The surface we are looking at belongs to a glutaredoxin from Pseudomonas. It consists of one face of a helix, the loops at either end and the strands alongside, and it is covered by a nanobody of 116 residues.

Here is the target: MKITLVKKVLADGQDCAKCKDVQRLLERGGHLQRIDRVMVADERNPASAGWMVAQHYGVDTAPFFVVRHDDGSEQVYTVFHEFLHQVLEAQ

And here is the starting nanobody: QLQLVESGGGLVQAGGSLRLSCTASGSTDSMGWFRQGPGKEREFVAYIRISDGYTYYADSVKGRFTISRDNAKNTLYLQMNSLKSEDTAVYYCAALVTSKSPQLVWGKGTRVTVSS

Predicted structure:
């Protein structure tokens, strides 16, 4: 299982408020090491890797998670509570 | 390793048309065109998702540029009409591959010069 976290950086160069909150929650819960890759959608740079990933999955919010399973199936989580319970705490 | 090769760039007069091509050496999940003008940062131009053909355009090119793909040839196109001097840039093809985890791959670029 591979977990990609996609964050947004705002025009002022700061992580979005929800991105900061999710980062803190992952740290406090001891889950940060479960994240295999972090990609950034930068409002100042539409060529950022996170921007194209967001377009690909049809997601207009940040942060979100892309979970790739060993069987090749994927799931996208835009709600941290669902990601936490269904992915992180399910095993 | 996935390779992207752009072609079709050149010199064209304002108001003219040009078609760019980008051939991928393997499967891609979505593709796009980006450009970098003189002294500017690289900017988004157009996007296509391969699975369903969904497209999205930057406001500056909407109605003038059309992105399309020939899936049999693994080739991405950008039809550029009503060209303006501000469209002068190096145009880059980009591809998203998600077979393991999301990865973005870039081509080397093709130069477009629009003269007045």
């Amino acid at each position: 299982m591979k977990i990609t976290l996609v964050k947004k950086v705002l025009a002022d160069g700061q992580d979005c408020a929800k991105c900061k909150d999710v980062q803190r929650l992952l740290e406090r819960g001891g889950h940060l090491q479960r994240i295999d890759r972090v990609m950034v959608a930068d409002e100042r740079n539409p060529a950022s890797a996170g921007w194209m990933v967001a377009q690909h999955y049809g997601v207009d919010t940040a942060p979100f998670f892309v979970v790739r399973h060993d069987d090749g199936s994927e799931q996208v989580y835009t709600v941290f509570h669902e990601f936490l319970h269904q992915v992180l705490e399910a095993q | 390793q996935l390779q992207l090769v752009e072609s079709g760039g050149g010199l064209v007069q304002a108001g003219g048309s040009l078609r760019l091509s980008c051939t991928a050496s393997g499967s891609t999940d979505s593709m796009g065109w980006f450009r970098q003008g003189p002294g500017k940062e690289r900017e988004f131009v157009a996007y296509i998702r391969i699975s369903d053909g969904y497209t999205y355009y930057a406001d500056s090119v909407k109605g003038r540029f059309t992105i399309s793909r020939d899936n049999a040839k693994n080739t991405l196109y950008l039809q550029m009409n009503s060209l303006k001097s501000e469209d002068t840039a190096v145009y880059y093809c980009a591809a998203l591959v998600t077979s393991k985890s999301p990865q973005l791959v870039w081509g080397k670029g093709t130069r477009v010069t629009v003269s007045s």

All the structures and binding effects are computed, not measured, so they may be mistaken. Numbering runs sequentially along each chain, with no antibody scheme, and residues are the nanobody's unless I assign them to the target. Each step mutates the best design so far, which I call the baseline.

We begin with S99→A, K100→P and L104→V. The S99 backbone hydrogen-bonds to target R68, K100 grazes target K2 and R68, and L104 rests on target A49 and M52. Against the start, this variant wins on predicted affinity and becomes the baseline. A99 now leans on target R68, which loses its hydrogen bonds to nanobody positions 98 and 99, while P100 and V104 keep their predecessors' partners. Proline may stiffen the loop, but this step cannot apportion the credit.

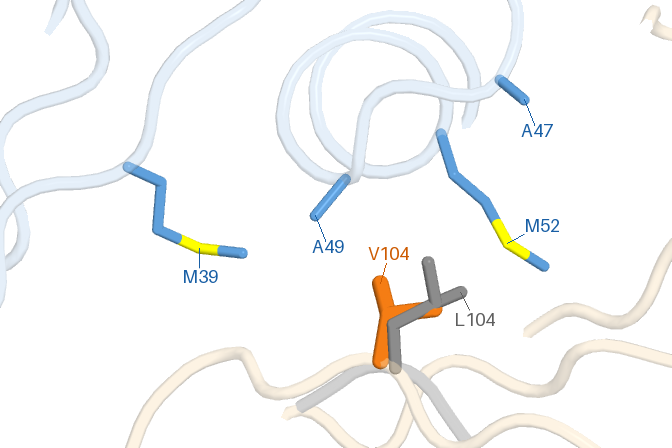
Here is L104→V near target M39, A47, A49 and M52, with the old side chain gray, the new one orange and target residues blue. Throughout, dashed lines are the polar contacts of just the one model drawn; only those that persist from model to model count as bonds in the text.

Next come D29→H, Y54→T and L96→N. D29 and Y54 only brush target H56 and Q55, respectively, whereas L96 nestles against target M52, V53 and H56. The variant is predicted to perform far worse than the baseline. No reliable bound arrangement emerges, and my main suspect is the polar asparagine facing a largely greasy patch.

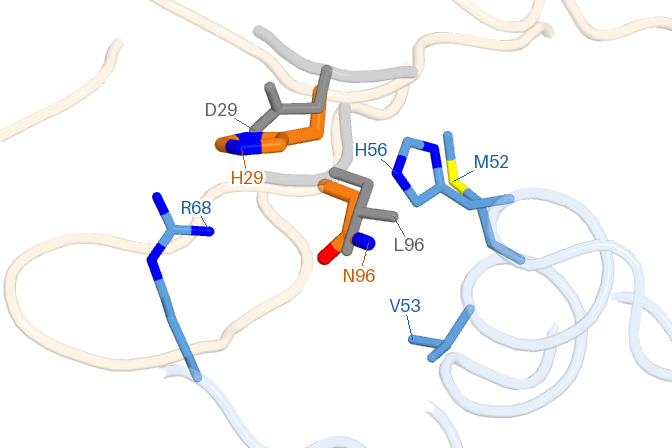
L96→N and D29→H are shown on the earlier pose, with target M52, V53, H56 and R68.

Now take S30→P, G32→K and Y47→F. S30 hydrogen-bonds to target H56, G32 skims target M52, and Y47 lies on target M52 and Q55 while bonding to the target's H56 backbone. Computed binding comes out weaker than the baseline's. K32 reaches target A47 and M52, but F47 shifts to target P46 and A47, and positions 30, 47 and 49 all lose their hydrogen bonds to target H56. That loss plausibly outweighs the lysine's new contacts.

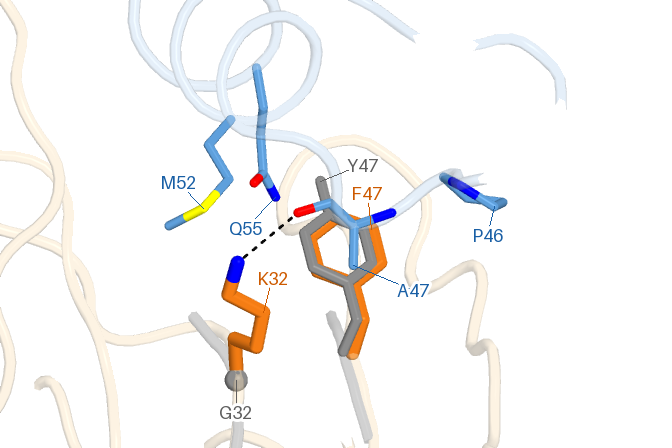
Y47→F and G32→K appear in the new pose, with target P46, A47, M52 and Q55.

What about Y47→N, T98→I and A99→Q? Y47 holds the helix as before, T98 touches target H56, and A99 touches target R68. This variant is expected to bind far less tightly than the baseline. I98 adds target Y57 and Q99 keeps its partner, but N47 hardly reaches the helix, suggesting that the tyrosine's long, hydroxyl-tipped ring is missed.

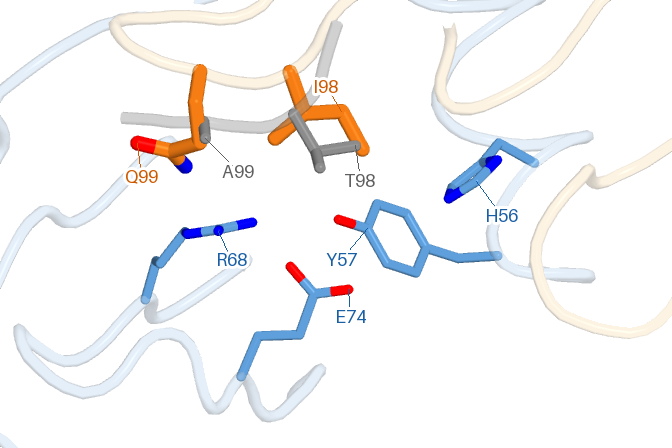
T98→I and A99→Q are drawn with target H56, Y57, R68 and E74.

We turn to S30→G, A95→L and A99→S. S30 bonds to target H56, A95 grazes target M52, and A99 leans on target R68. In predicted binding, this is a step backward. G30 loses the hydrogen bond, S99 scarcely meets its partner, and L96 leaves target V53. Those losses may explain it, despite gains that include closer contact between Y47 and target H56.

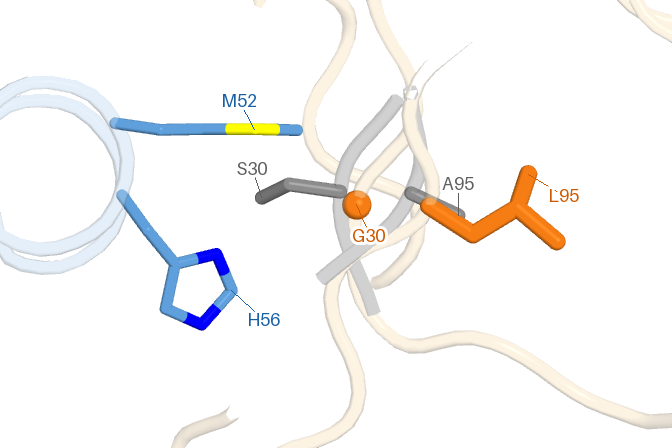
S30→G and A95→L sit beside target M52 and H56.

Consider M31→E and V97→I, where M31 just brushes target M52 and V97 has no lasting contact. Engineered into the baseline, the pair roughly preserves modelled binding, and the baseline stays. The contacts are unchanged, probably because neither side chain does much at the interface.

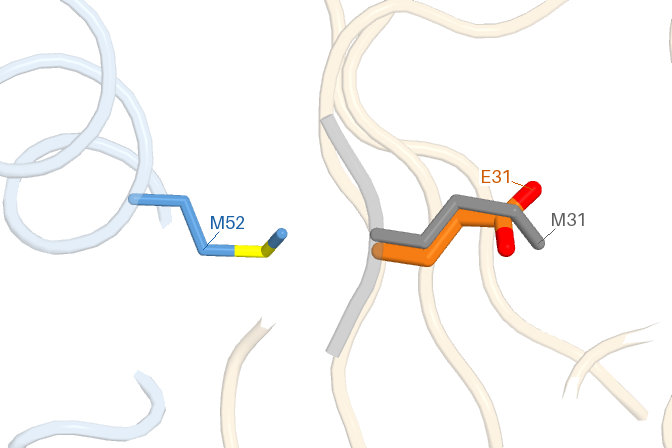
M31→E is shown with target M52.

A99→D puts an acid where alanine rests against target R68. Against the baseline, it ties on predicted affinity and is not kept. D99 forms a salt bridge with that arginine, and the T98 backbone bonds to it again. The cost of stripping water from the charges may cancel the gain.

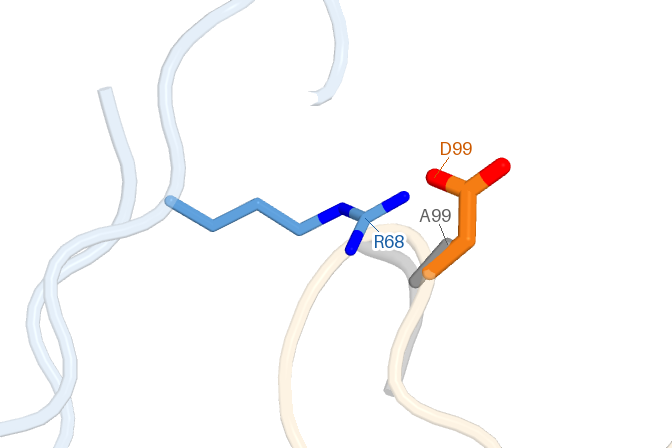
A99→D is shown with target R68.

R49→E reverses a charge, replacing an arginine that lies against target H56 and hydrogen-bonds to its backbone. The variant is predicted to perform far worse than the baseline. It finds no convincing placement. Arginine can donate hydrogen bonds to backbone carbonyls and glutamate cannot, which is a likely reason.

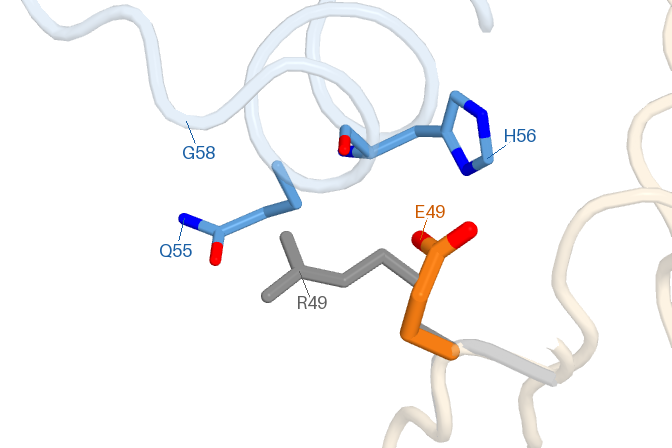
R49→E is laid onto the earlier pose, beside target Q55, H56 and G58.

Now for P102→R. The proline fits against target T4, V53 and V66, and its backbone bonds to target R37. With arginine, computed binding comes out far weaker. The complex is too uncertain to read contacts from, but a long, charged side chain probably cannot fit this compact niche.

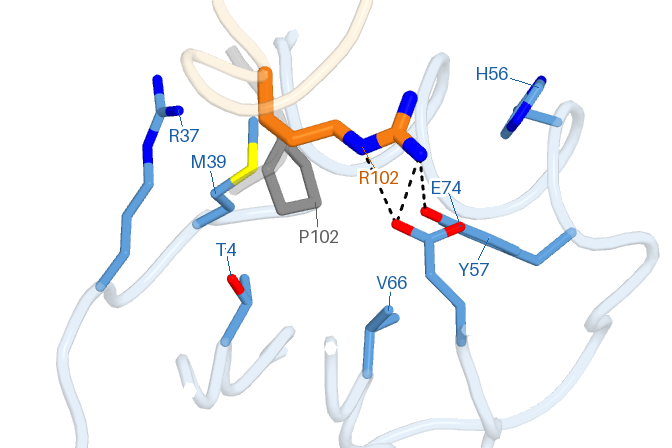
P102→R appears among target T4, R37, M39, Y57 and V66.

Then we have D29→Y, Y54→H and Y56→F. D29 and Y54 skim target H56 and Q55, while Y56 has no consistent partner in this baseline. The variant is expected to bind far less tightly. No dependable pose results, and such faint original contacts do not explain why.

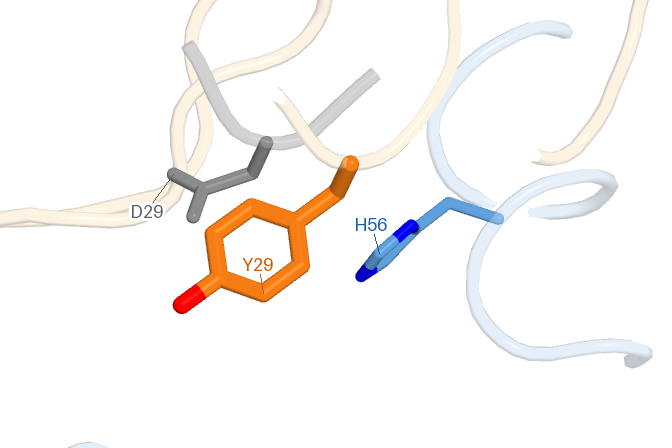
D29→Y is drawn beside target H56.

Q103→M and V104→W change two neighbours: Q103 grazes target R37, and V104 sits on target A49 and M52. In predicted binding, this is a large step backward. The nanobody cannot be placed with confidence. Tryptophan may be too bulky against the helix, though the methionine could contribute.

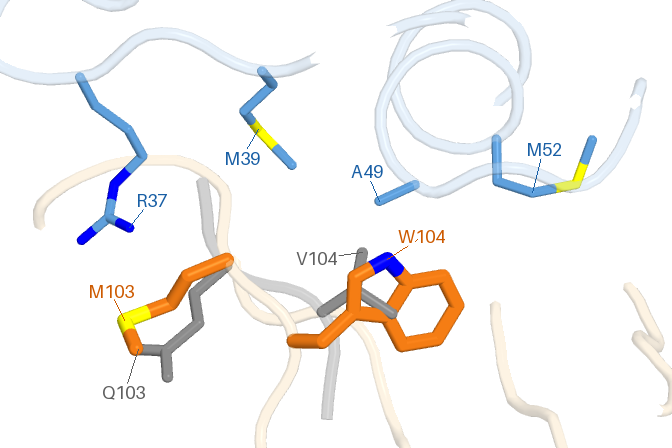
V104→W and Q103→M appear with target R37, M39, A49 and M52.

M31→E returns, this time with P100→G. M31 brushes target M52, and P100 brushes target K2 and R68. Together the mutations loosen modelled binding. A99 slips off target R68, although the T98 backbone bonds to it. Since the glutamate was tolerated earlier, suspicion falls on the glycine.

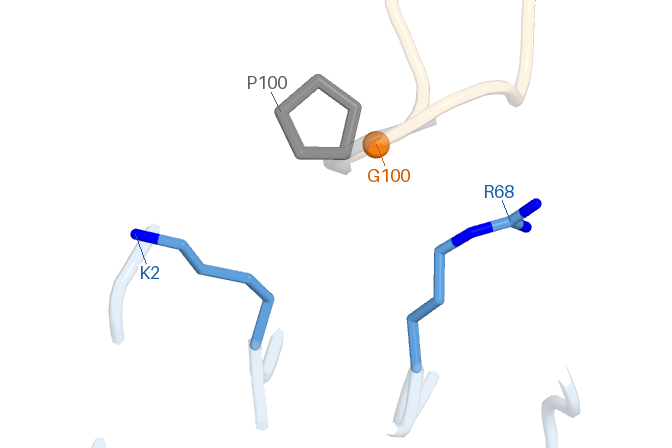
P100→G is shown with target K2 and R68.

Here is P100→G alone, replacing that same lightly touching proline. Against the baseline, it loses on predicted affinity. A99 again leaves target R68, and S30 loses its bond to target H56. I infer that proline helps by shaping the loop, which flexible glycine does poorly.

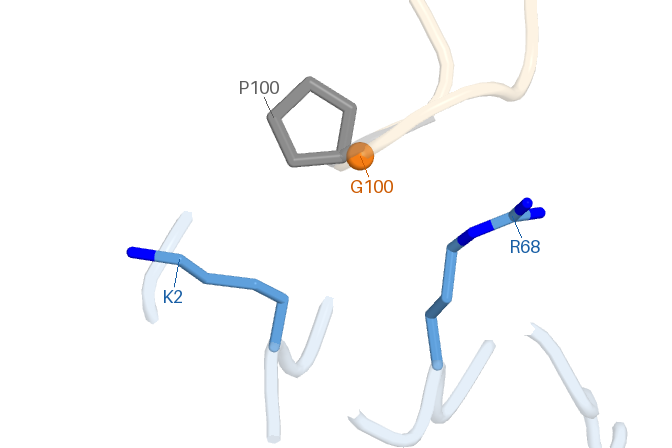
The single mutation P100→G sits beside target K2 and R68.

One position along is S101→L, where serine only skims target K2, T4 and R37. This variant is predicted to perform far better, and it becomes the baseline. L101 settles against target K2, D36 and R37, while P102 gives up target V53. Lysine and arginine carry their charges on long hydrocarbon stems, and leucine probably profits by covering them.

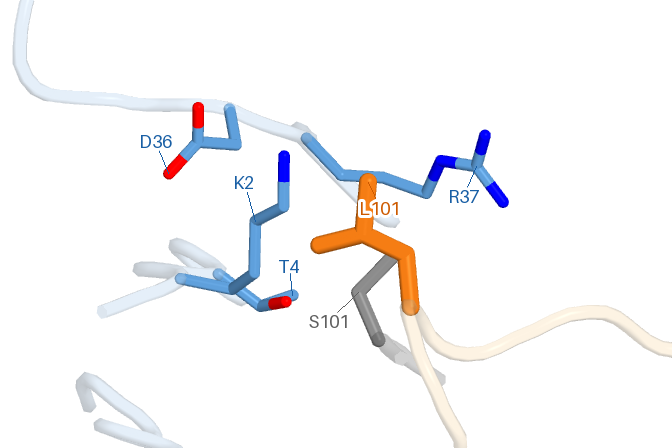
S101→L is drawn with target K2, T4, D36 and R37.

From there we take Y54→Q and P102→S. Y54 grazes target Q55, while P102 now rests on target T4 and M39 and bonds to target R37. Computed binding comes out far weaker than the baseline's. S102 keeps the backbone bond but loses the packing, and Q54 has no stable partner. That points to the proline ring, though Y54 is never changed alone.

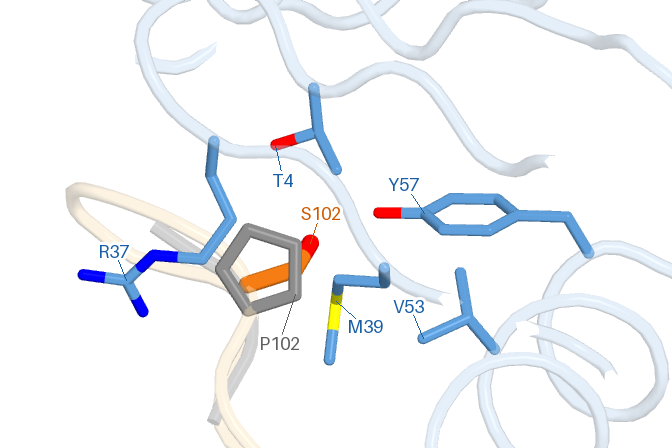
P102→S appears among target T4, R37, M39, V53 and Y57.

Next are Y56→G, L101→Y and V104→I. In this baseline Y56 touches target W51, L101 covers target K2, D36 and R37, and V104 meets target A49 and M52. The variant is expected to bind far less tightly. Y101 contacts only target R37, now with a hydrogen bond, I104 keeps valine's partners, and positions 34, 44, 47 and 56 release target W51. Losing leucine's broader coverage is one plausible cause.

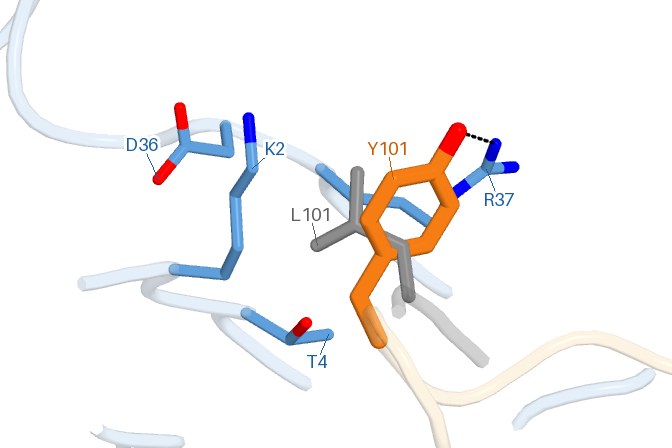
L101→Y is shown with target K2, T4, D36 and R37.

Take A95→E, L96→V and V104→I. A95 skims target M52, L96 spans target M52, V53 and H56, and V104 rests on target A49 and M52. In predicted binding, this is a large setback. The shorter V96 misses target V53, and R49 lets go of target H56, while the other two positions keep their partners. Lost reach may be responsible, although the new charge or the isoleucine could also matter.

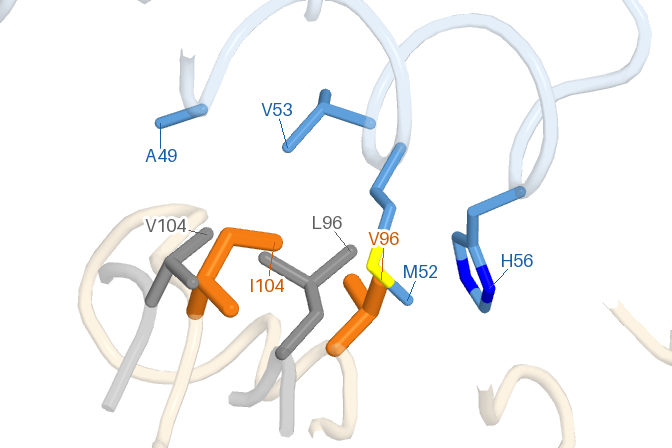
L96→V and V104→I face target A49, M52, V53 and H56.

Now consider Y56→D and V104→L, which restores the starting leucine. Y56 lies on target W51, and V104 on target A49 and M52. Built into the baseline, the pair greatly tightens modelled binding and is kept. L104 has the same partners, D56 just brushes target Q55, S30 gains target M52, and F34, F44 and Y47 release target W51. Leucine may fill its site better, or aspartate may let the nanobody settle differently; the contacts do not decide it.

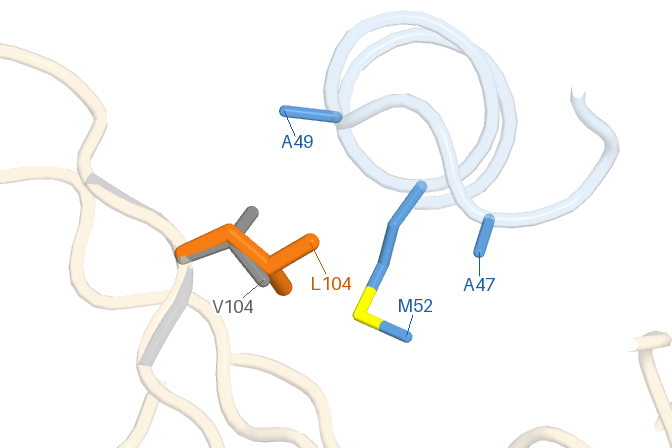
V104→L is drawn with target A47, A49 and M52.

That variant is the best of the series, predicted to bind far better than the start, from which it differs by Y56→D, S99→A, K100→P and S101→L.

Its sequence is: QLQLVESGGGLVQAGGSLRLSCTASGSTDSMGWFRQGPGKEREFVAYIRISDGYTDYADSVKGRFTISRDNAKNTLYLQMNSLKSEDTAVYYCAALVTAPLPQLVWGKGTRVTVSS

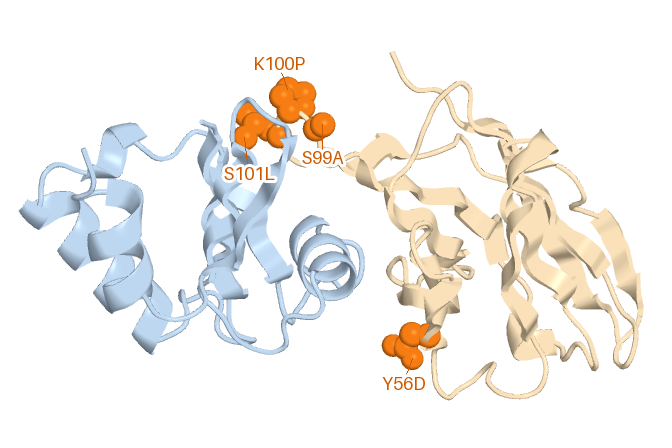
The whole complex shows the target in pale blue and the nanobody in pale orange, with side chains that differ from the start as orange spheres.

So what does this target want? The predictions favor hydrophobic cover for the target's A47, A49, M52 and V53, supplied by F34, L96, L104 and W106. Around target Q55 and H56, they favor hydrogen-bond donors: S30, Y47 and R49. Toward the strands, they favor leucine at 101 and a compact proline at 102, with P100 apparently holding the loop in shape.

They argue against an acid at 49, glycine at 100 and arginine at 102. Less certainly, because those mutations came in groups, they also disfavor shorter or polar residues at 96, serine at 102, tryptophan at 104 and losing the hydroxyls at 30 and 47. And a salt bridge from position 99 to target R68, however attractive it looks, brings no predicted gain.